User: What chemical problem does a binder face on the DUF3828 domain-containing protein from Bacteroidota?

Expert: The site mixes oily side chains with charged ones, many on loops, so a binder must cover nonpolar surface without stranding charges away from water. All structures and binding effects here are computed with a model, not measured.

User: The target sequence is: MNRFLLLTALTCTISISAGAQKLTAEQAGIKKTFFDFLLFYKKNEKKFNSFKLYSGTGKEGNPPYRINWNTGVARYFDYLRKNVPYVGDAYIKAELQHFKDAENNFKLYPEEEIAMGFDFDRWAGGQESIEYTYGWYTSPKNIYQVKINGNKATLRIGSPQDEDVKNSEKFWAFVPFVKEKGKWKMADNIYPE

The starting minibinder is: SLFEKVTGKTPEEADAAVQRLNEIATARFEEIKSSDLSKEEKQAAAQELIKDFYDALREAAGPEVASGFQLRFRMWKYELNGGDDSN

Folding the sequences together gives this model.
């Protein structure tokens, strides 16, 4: 075998060994959709953060806060529909509910300086930015479990563990999926476990 | 209420109050989850639990600590919709 064929074979072997998961083609497609979303968000982080989803109504942008339904939120949802093929109607419905929950909190706690529901990176799934978390979610050392039930699925991300460790201690994040018009799409934000 | 005042006045007292509140809320959530209530009734019960727990956390340890539970609240609502019912 010449050097080119060895490099090709090594590349294939490394890809299989480093990221090898016993996933069906459909399950691998779900995992790929998640990875593609993360990469898309990482590349477009400024755009995702450009939508003024809420505003302070007090002096200098202080509380009370309000949700910008007809401006920032509407533009964000339009952006998702037009530009982010990894999410769909279920994701937008979930985000709508998250914004409704935040609005209720803003009303209950009108002097609260923390914008509850917005004090973390909603797309990276926690307190750390996507620049840091991308490696966590996509590491070739991770294990991935995809469970499909009808038009719904769950992708779980975990680290290698001893076999006697409970499943909940093995996985540290999950992503819900739904099949929309024949395509698997994320149905909500990343959930820590 | 379910969360009779569990207020801390020092950092150590606040941490203890949060732990106790978390134990109470988690036990109540598991009761809701395992109950024979309808899905809609479970969602309503969980929403009320979340509100009361958040209020108690905010009073015991301040809004920053209470806000740290928001992702758990989203997970609870997801679980009640049969989100991870793959087995």

Each design modifies the running best, initially this sequence. What happens with binder Glu23 to Gln, Pro63 to Asp and Ser67 to Pro?

Expert: Glu23 lies in helix 1 and the others in helix 3. The starting binder has no reliable placement on the target, so none has known partners. Together the replacements are predicted to impair binding. Placement stays uncertain, leaving the cause open.

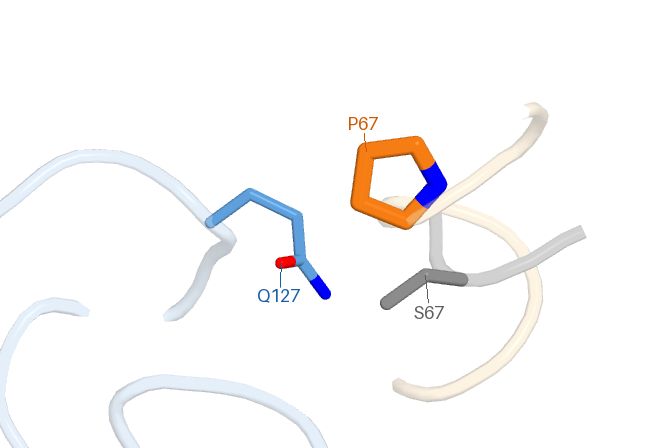
Ser67 to Pro near target Gln127, binders superimposed, with the old side chain gray, the new one orange and target residues blue. Here and below, any dashes link polar atoms that lie close in one sampled model; a bond that most other predictions lack is treated as absent in the text.

User: What about Tyr54 to Phe with Arg58 to Ser?

Expert: Both sit in helix 2, without established contacts. Predicted affinity falls. A hydroxyl and a positive charge are gone, but no dependable complex shows whether either matters.

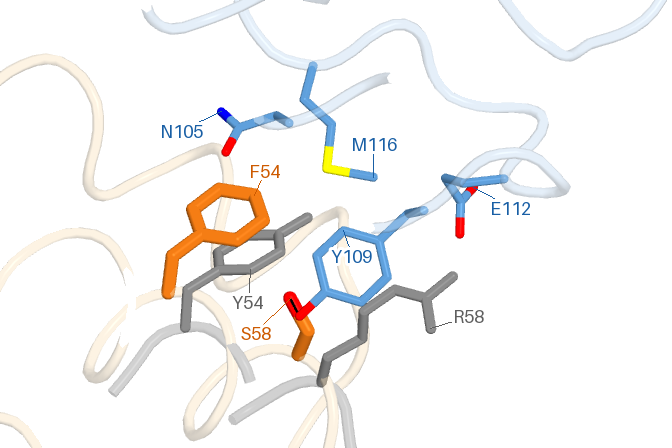
Tyr54 to Phe and Arg58 to Ser, with target Tyr109, Glu112 and Met116.

User: And Gly68 to Ser?

Expert: This helix 3 glycine has no known partner. The replacement is predicted to be neutral and is not kept. The serine only grazes target Gln127, probably too little to matter.

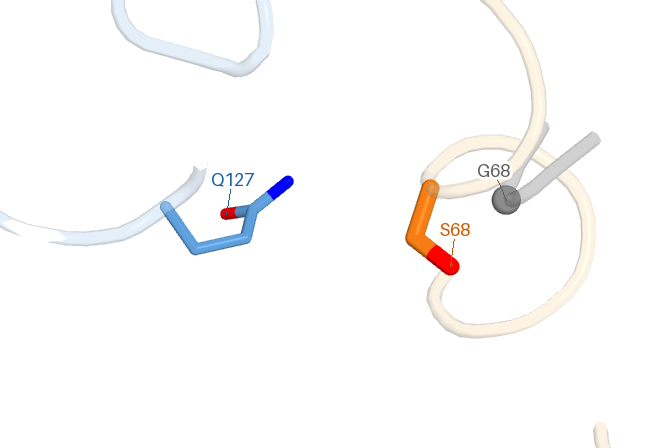
Gly68 to Ser, with target Gln127.

User: Lys51 to Arg?

Expert: Lys51, in helix 2, has no assignable contacts. The predicted effect is negative. Charge is preserved, and the unresolved docking offers no explanation.

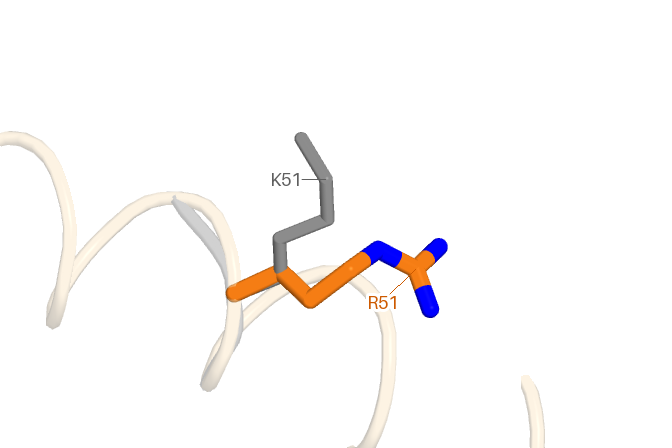
Lys51 to Arg, binders superimposed, with no target residue near enough to draw.

User: How does Asp55 to Glu fare?

Expert: This helix 2 acid also lacks a defined partner. Lengthening it by one carbon is predicted to be deleterious, and the binder still finds no convincing position.

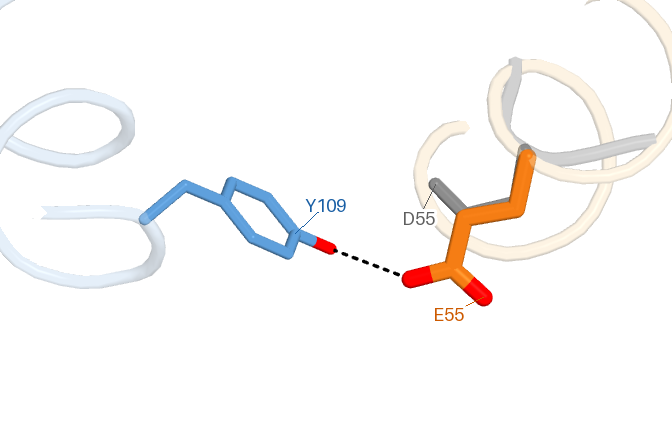
Asp55 to Glu, binders superimposed, with target Tyr109.

User: Ser67 to Ala, Arg74 to Gln and Asn81 to Glu?

Expert: All lie in helix 3, with unknown contacts. The design is inferior by the score. The helix becomes more negative, but no single replacement can be blamed.

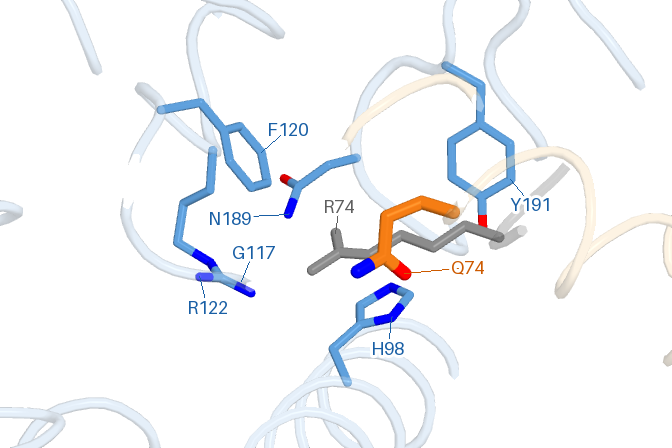
Arg74 to Gln, with target His98, Arg122 and Tyr191.

User: Ser67 to His alone?

Expert: Starting from the same unplaced serine, predicted affinity drops. The imidazole ring gains no trustworthy contact.

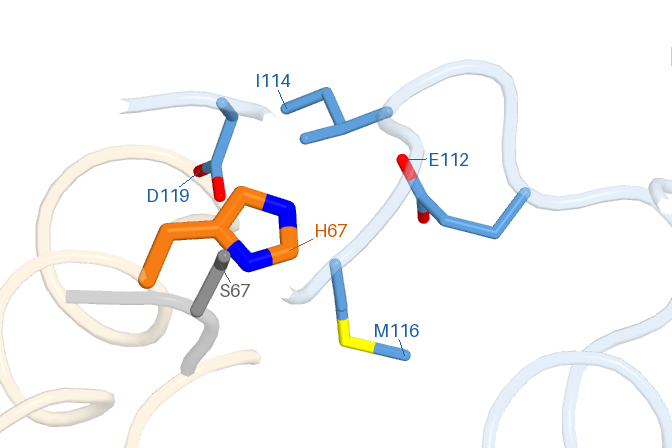
Ser67 to His, with target Glu112, Ile114, Met116 and Asp119.

User: And Ser67 to Phe?

Expert: Exchanging that small polar side chain for a hydrophobic ring is predicted to impair binding. Bulk may be unwelcome here, though without a settled complex that is a guess.

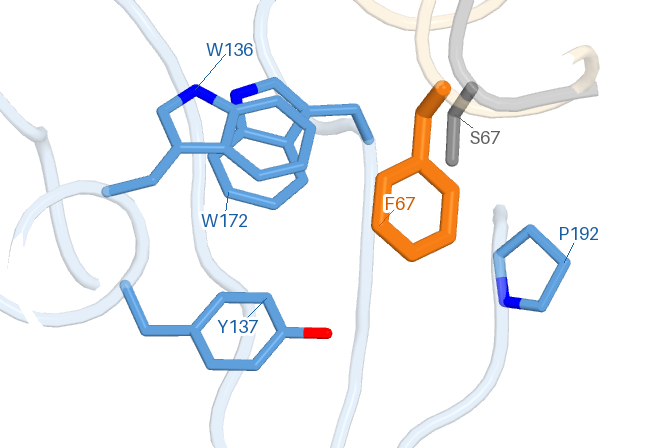
Ser67 to Phe, binders superimposed, with target Trp136, Tyr137 and Trp172.

User: What does Tyr78 to Arg do?

Expert: Tyr78 is a helix 3 aromatic whose partners are undetermined. The predicted effect is negative. Losing a broad packing surface could matter, but no reliable contacts confirm it.

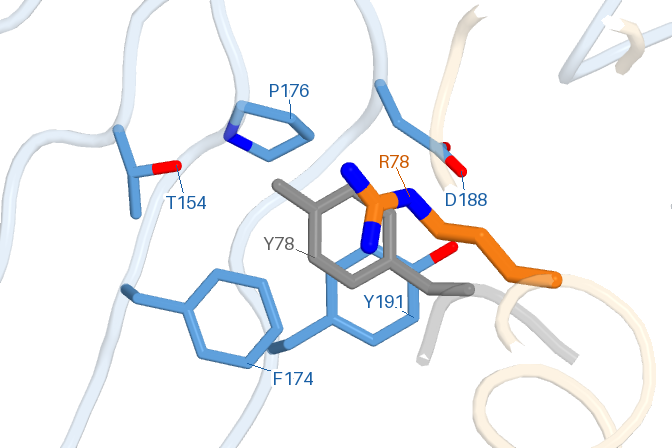
Tyr78 to Arg, with target Phe174, Pro176 and Tyr191.

User: Arg58 to Trp with Lys77 to Glu?

Expert: These positive residues, in helices 2 and 3, have no clear partners. The pair is predicted to be deleterious, and docking remains too ambiguous to say why.

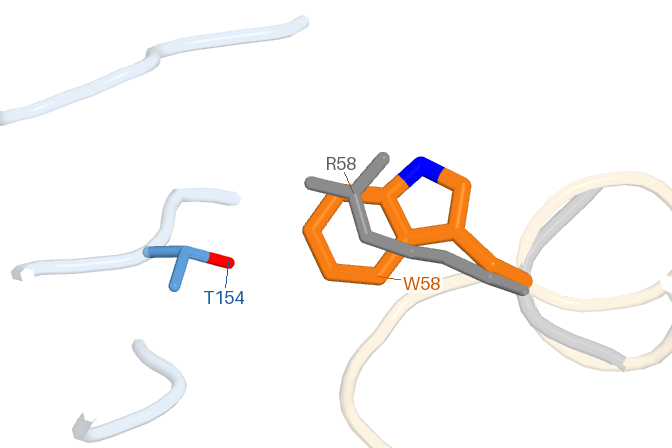
Arg58 to Trp, binders superimposed, with target Thr154.

User: Asp55 to Glu, Arg74 to Ser and Met75 to Tyr?

Expert: These span helices 2 and 3, again without known contacts. Predicted affinity falls, and no secure placement emerges. Glu55 is unfavorable alone, so this says little about the other two.

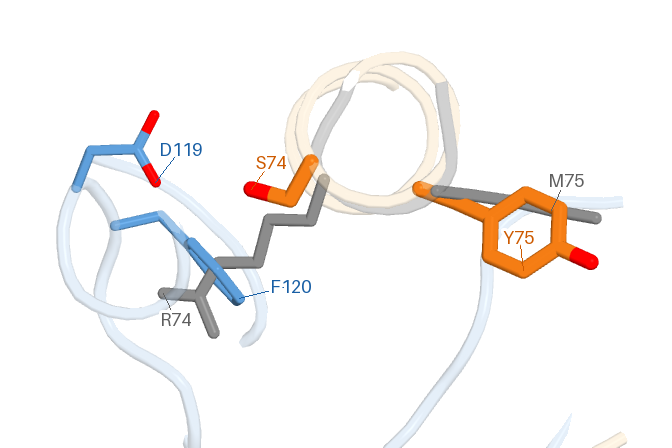
Arg74 to Ser and Met75 to Tyr, binders superimposed, with target Asp119 and Phe120.

User: Met75 to Lys?

Expert: The helix 3 methionine has no established partner. Predicted affinity rises sharply, and this becomes the running best. The binder now docks in a defined way. Lys75 lies against target Phe174 and Tyr191, hydrogen-bonds to the backbone of Pro192 and forms a salt bridge with Glu193. Lysine probably suits this spot because its carbon chain covers the rings while its amino group reaches oxygens at the target's chain end, which methionine cannot serve in the same way.

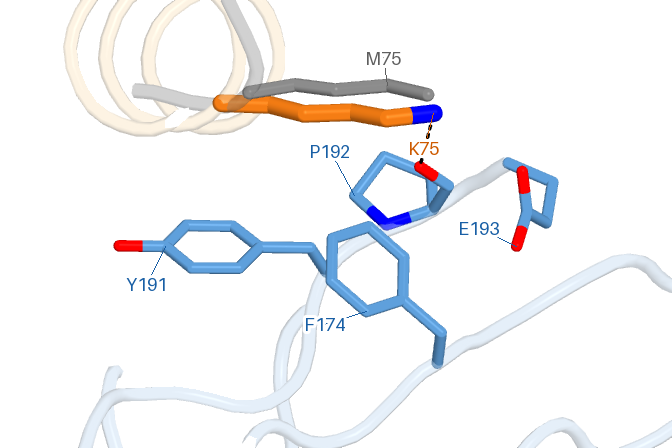
Met75 to Lys, with target Phe174, Tyr191, Pro192 and Glu193.

User: With Lys75 in place, what about Glu64 to Lys and Ser86 to Gly?

Expert: Glu64, in helix 3, rests on target Ile114, while Ser86, in the tail loop, makes no lasting contact. The pair is predicted to improve binding and is carried forward. Lys64 only brushes Ile114, but the Gly86 backbone hydrogen-bonds to target Lys147 and Arg156. Glycine's flexibility may let the tail reach those strand residues, though neither replacement is tested alone. Lys75 loses its salt bridge, so that charge pair seems dispensable.

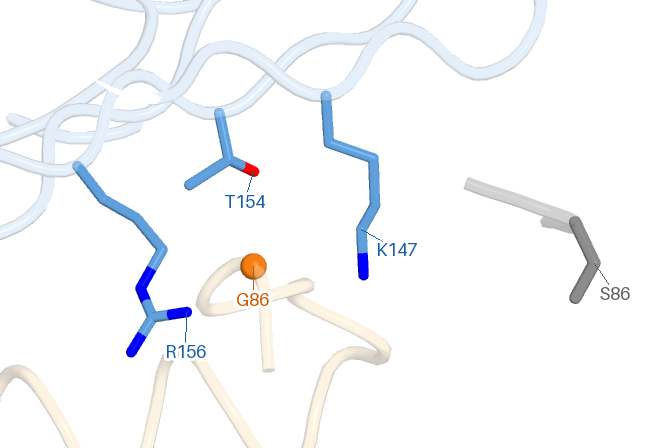
Ser86 to Gly, binders superimposed, with target Lys147, Thr154 and Arg156.

User: Tyr54 to Asn?

Expert: Tyr54 now nestles against Tyr109 and Met116 on a target loop. The replacement is predicted to be deleterious and is dropped. Asn54 hydrogen-bonds to Tyr109 but gives up the packing. Binder Arg58 and Pro63 gain contacts on that loop, while Leu71 leaves target Tyr191, and Arg74 and Lys75 lose hydrogen bonds to the target backbone. Removing the ring apparently shifts the whole binder.

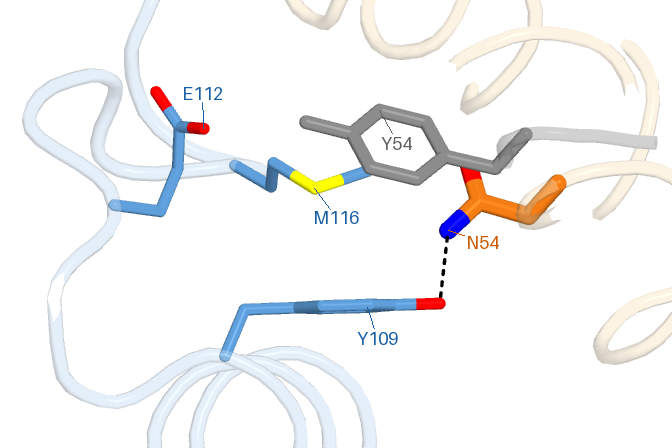
Tyr54 to Asn, with target Tyr109, Glu112 and Met116.

User: Asp85 to Thr?

Expert: In the tail, Asp85 touches target Phe174 and sits near the similarly negative Glu193. The predicted effect is positive, giving a new running best. Thr85 keeps the Phe174 contact without the charge, so relief of repulsion is the likely reason.

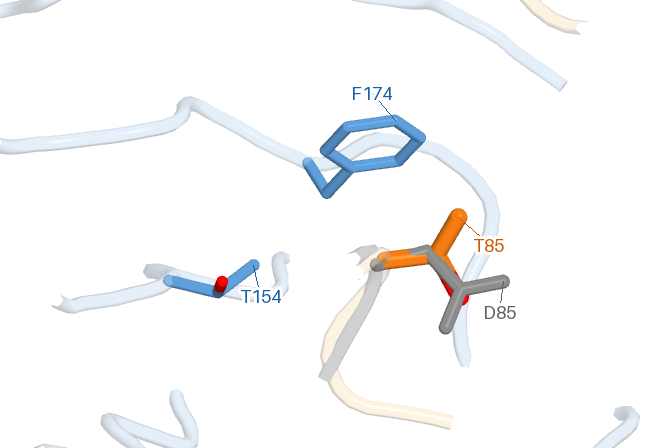
Asp85 to Thr, with target Thr154 and Phe174.

User: What about Tyr54 to Phe by itself?

Expert: The tyrosine still leans on target Tyr109 and Met116. Predicted affinity is essentially unchanged, so Tyr54 stays. Phenylalanine holds both contacts, and binder Pro63 picks up target Glu112. Taken with the asparagine result, this suggests that the ring matters and the hydroxyl contributes little.

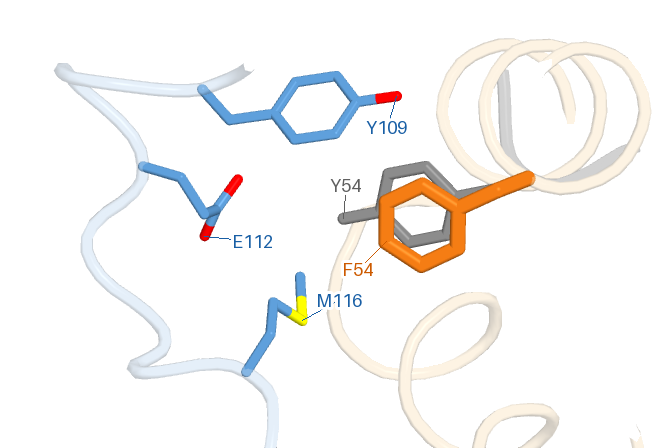
Tyr54 to Phe, with target Tyr109, Glu112 and Met116.

User: Arg58 to Lys, Arg72 to Ile and Arg74 to Ser?

Expert: Arg58 skims target Tyr109 and Glu112, and Arg72, in helix 3, has no persistent partner. Arg74 contacts target Tyr191 and hydrogen-bonds to His98, but lies near positive Arg122. This design is superior by the score, and all three are kept.

Lys58 forms a salt bridge with Glu112, Ile72 lightly touches Pro192, and Ser74 retains Tyr191 while giving up His98. Binder Ser67 also gains packing on target Met116, and Gln70 hydrogen-bonds to Asp119 and the Gly117 backbone. Less repulsion and a closer fit of helix 3 are plausible reasons, but the credit cannot be divided. Ser74 also appears in an earlier unfavorable design, with different companions and without Lys75.

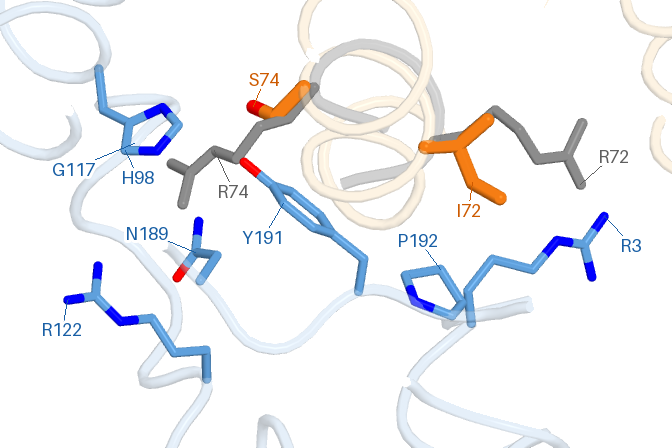
Arg74 to Ser and Arg72 to Ile, with target His98, Arg122, Tyr191 and Pro192.

User: Pro63 to Leu with Lys75 to Ile?

Expert: Pro63 sits against target Ile114. Lys75 covers Phe174 and Tyr191 and hydrogen-bonds to the backbones of Pro192 and Glu193. Predicted affinity falls steeply, and the design is dropped. The binder no longer has a credible placement. Isoleucine cannot make lysine's hydrogen bonds, which fits the poor docking with methionine or tyrosine here, although Leu63 may share the blame.

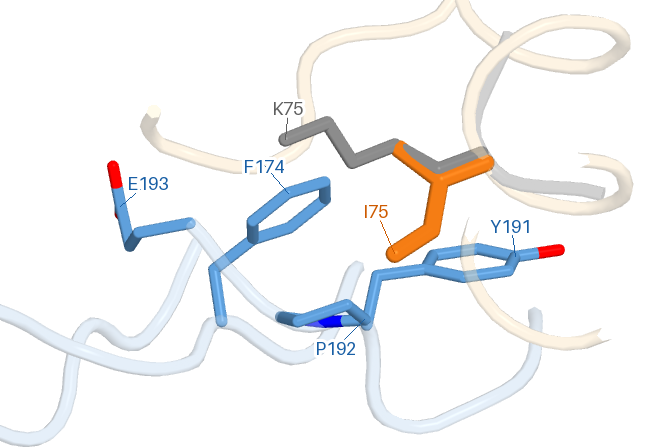
Lys75 to Ile, binders superimposed, with target Phe174, Tyr191, Pro192 and Glu193.

User: Which design is best overall?

Expert: The one combining Lys58, Lys64, Ile72, Ser74, Lys75, Thr85 and Gly86. It is predicted to bind far better than the start, with a confidently modelled interface.

Its sequence is: SLFEKVTGKTPEEADAAVQRLNEIATARFEEIKSSDLSKEEKQAAAQELIKDFYDALKEAAGPKVASGFQLIFSKWKYELNGGDTGN

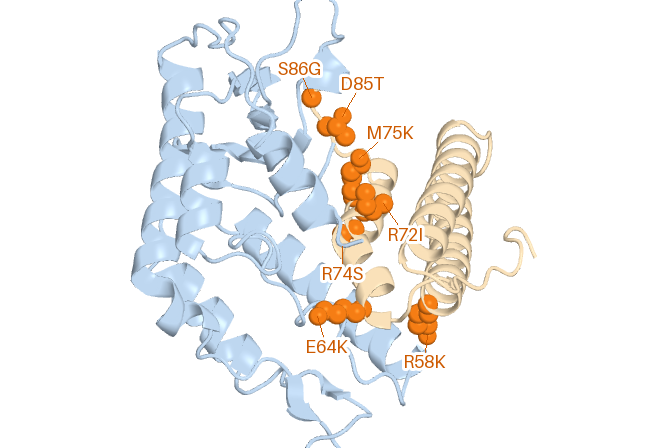
The final complex, with the target pale blue, the binder pale orange and side chains differing from the start as orange spheres.

User: What does this target want from a binder?

Expert: Above all, the predictions favor lysine at binder position 75, spanning target Phe174 and Tyr191 to reach backbone oxygens. Helix 3 supplies further nonpolar cover, with Tyr78 on target Phe174, Pro176 and Tyr191, Leu71 on Phe120 and Pro192, and Pro63 and Lys64 on Ile114. Its polar Ser67 and Gln70 hydrogen-bond to target Asp119, and Lys77 pairs with Asp101, though these contacts are not individually tested in the docked binder.

On helix 2, the predictions favor an aromatic ring at 54 against target Tyr109 and Met116, beside Asp55, which hydrogen-bonds to Tyr109. In the tail they favor an uncharged residue at 85, with the backbones of Asp84 and Gly86 bonding to target Thr154, Lys147 and Arg156. Lysine at 58, small Ser74 and Gly86 are supported only as parts of combinations.

They argue against a purely hydrophobic side chain at 75, a small polar one at 54, and like charges facing target Glu193 or, less certainly, Arg122.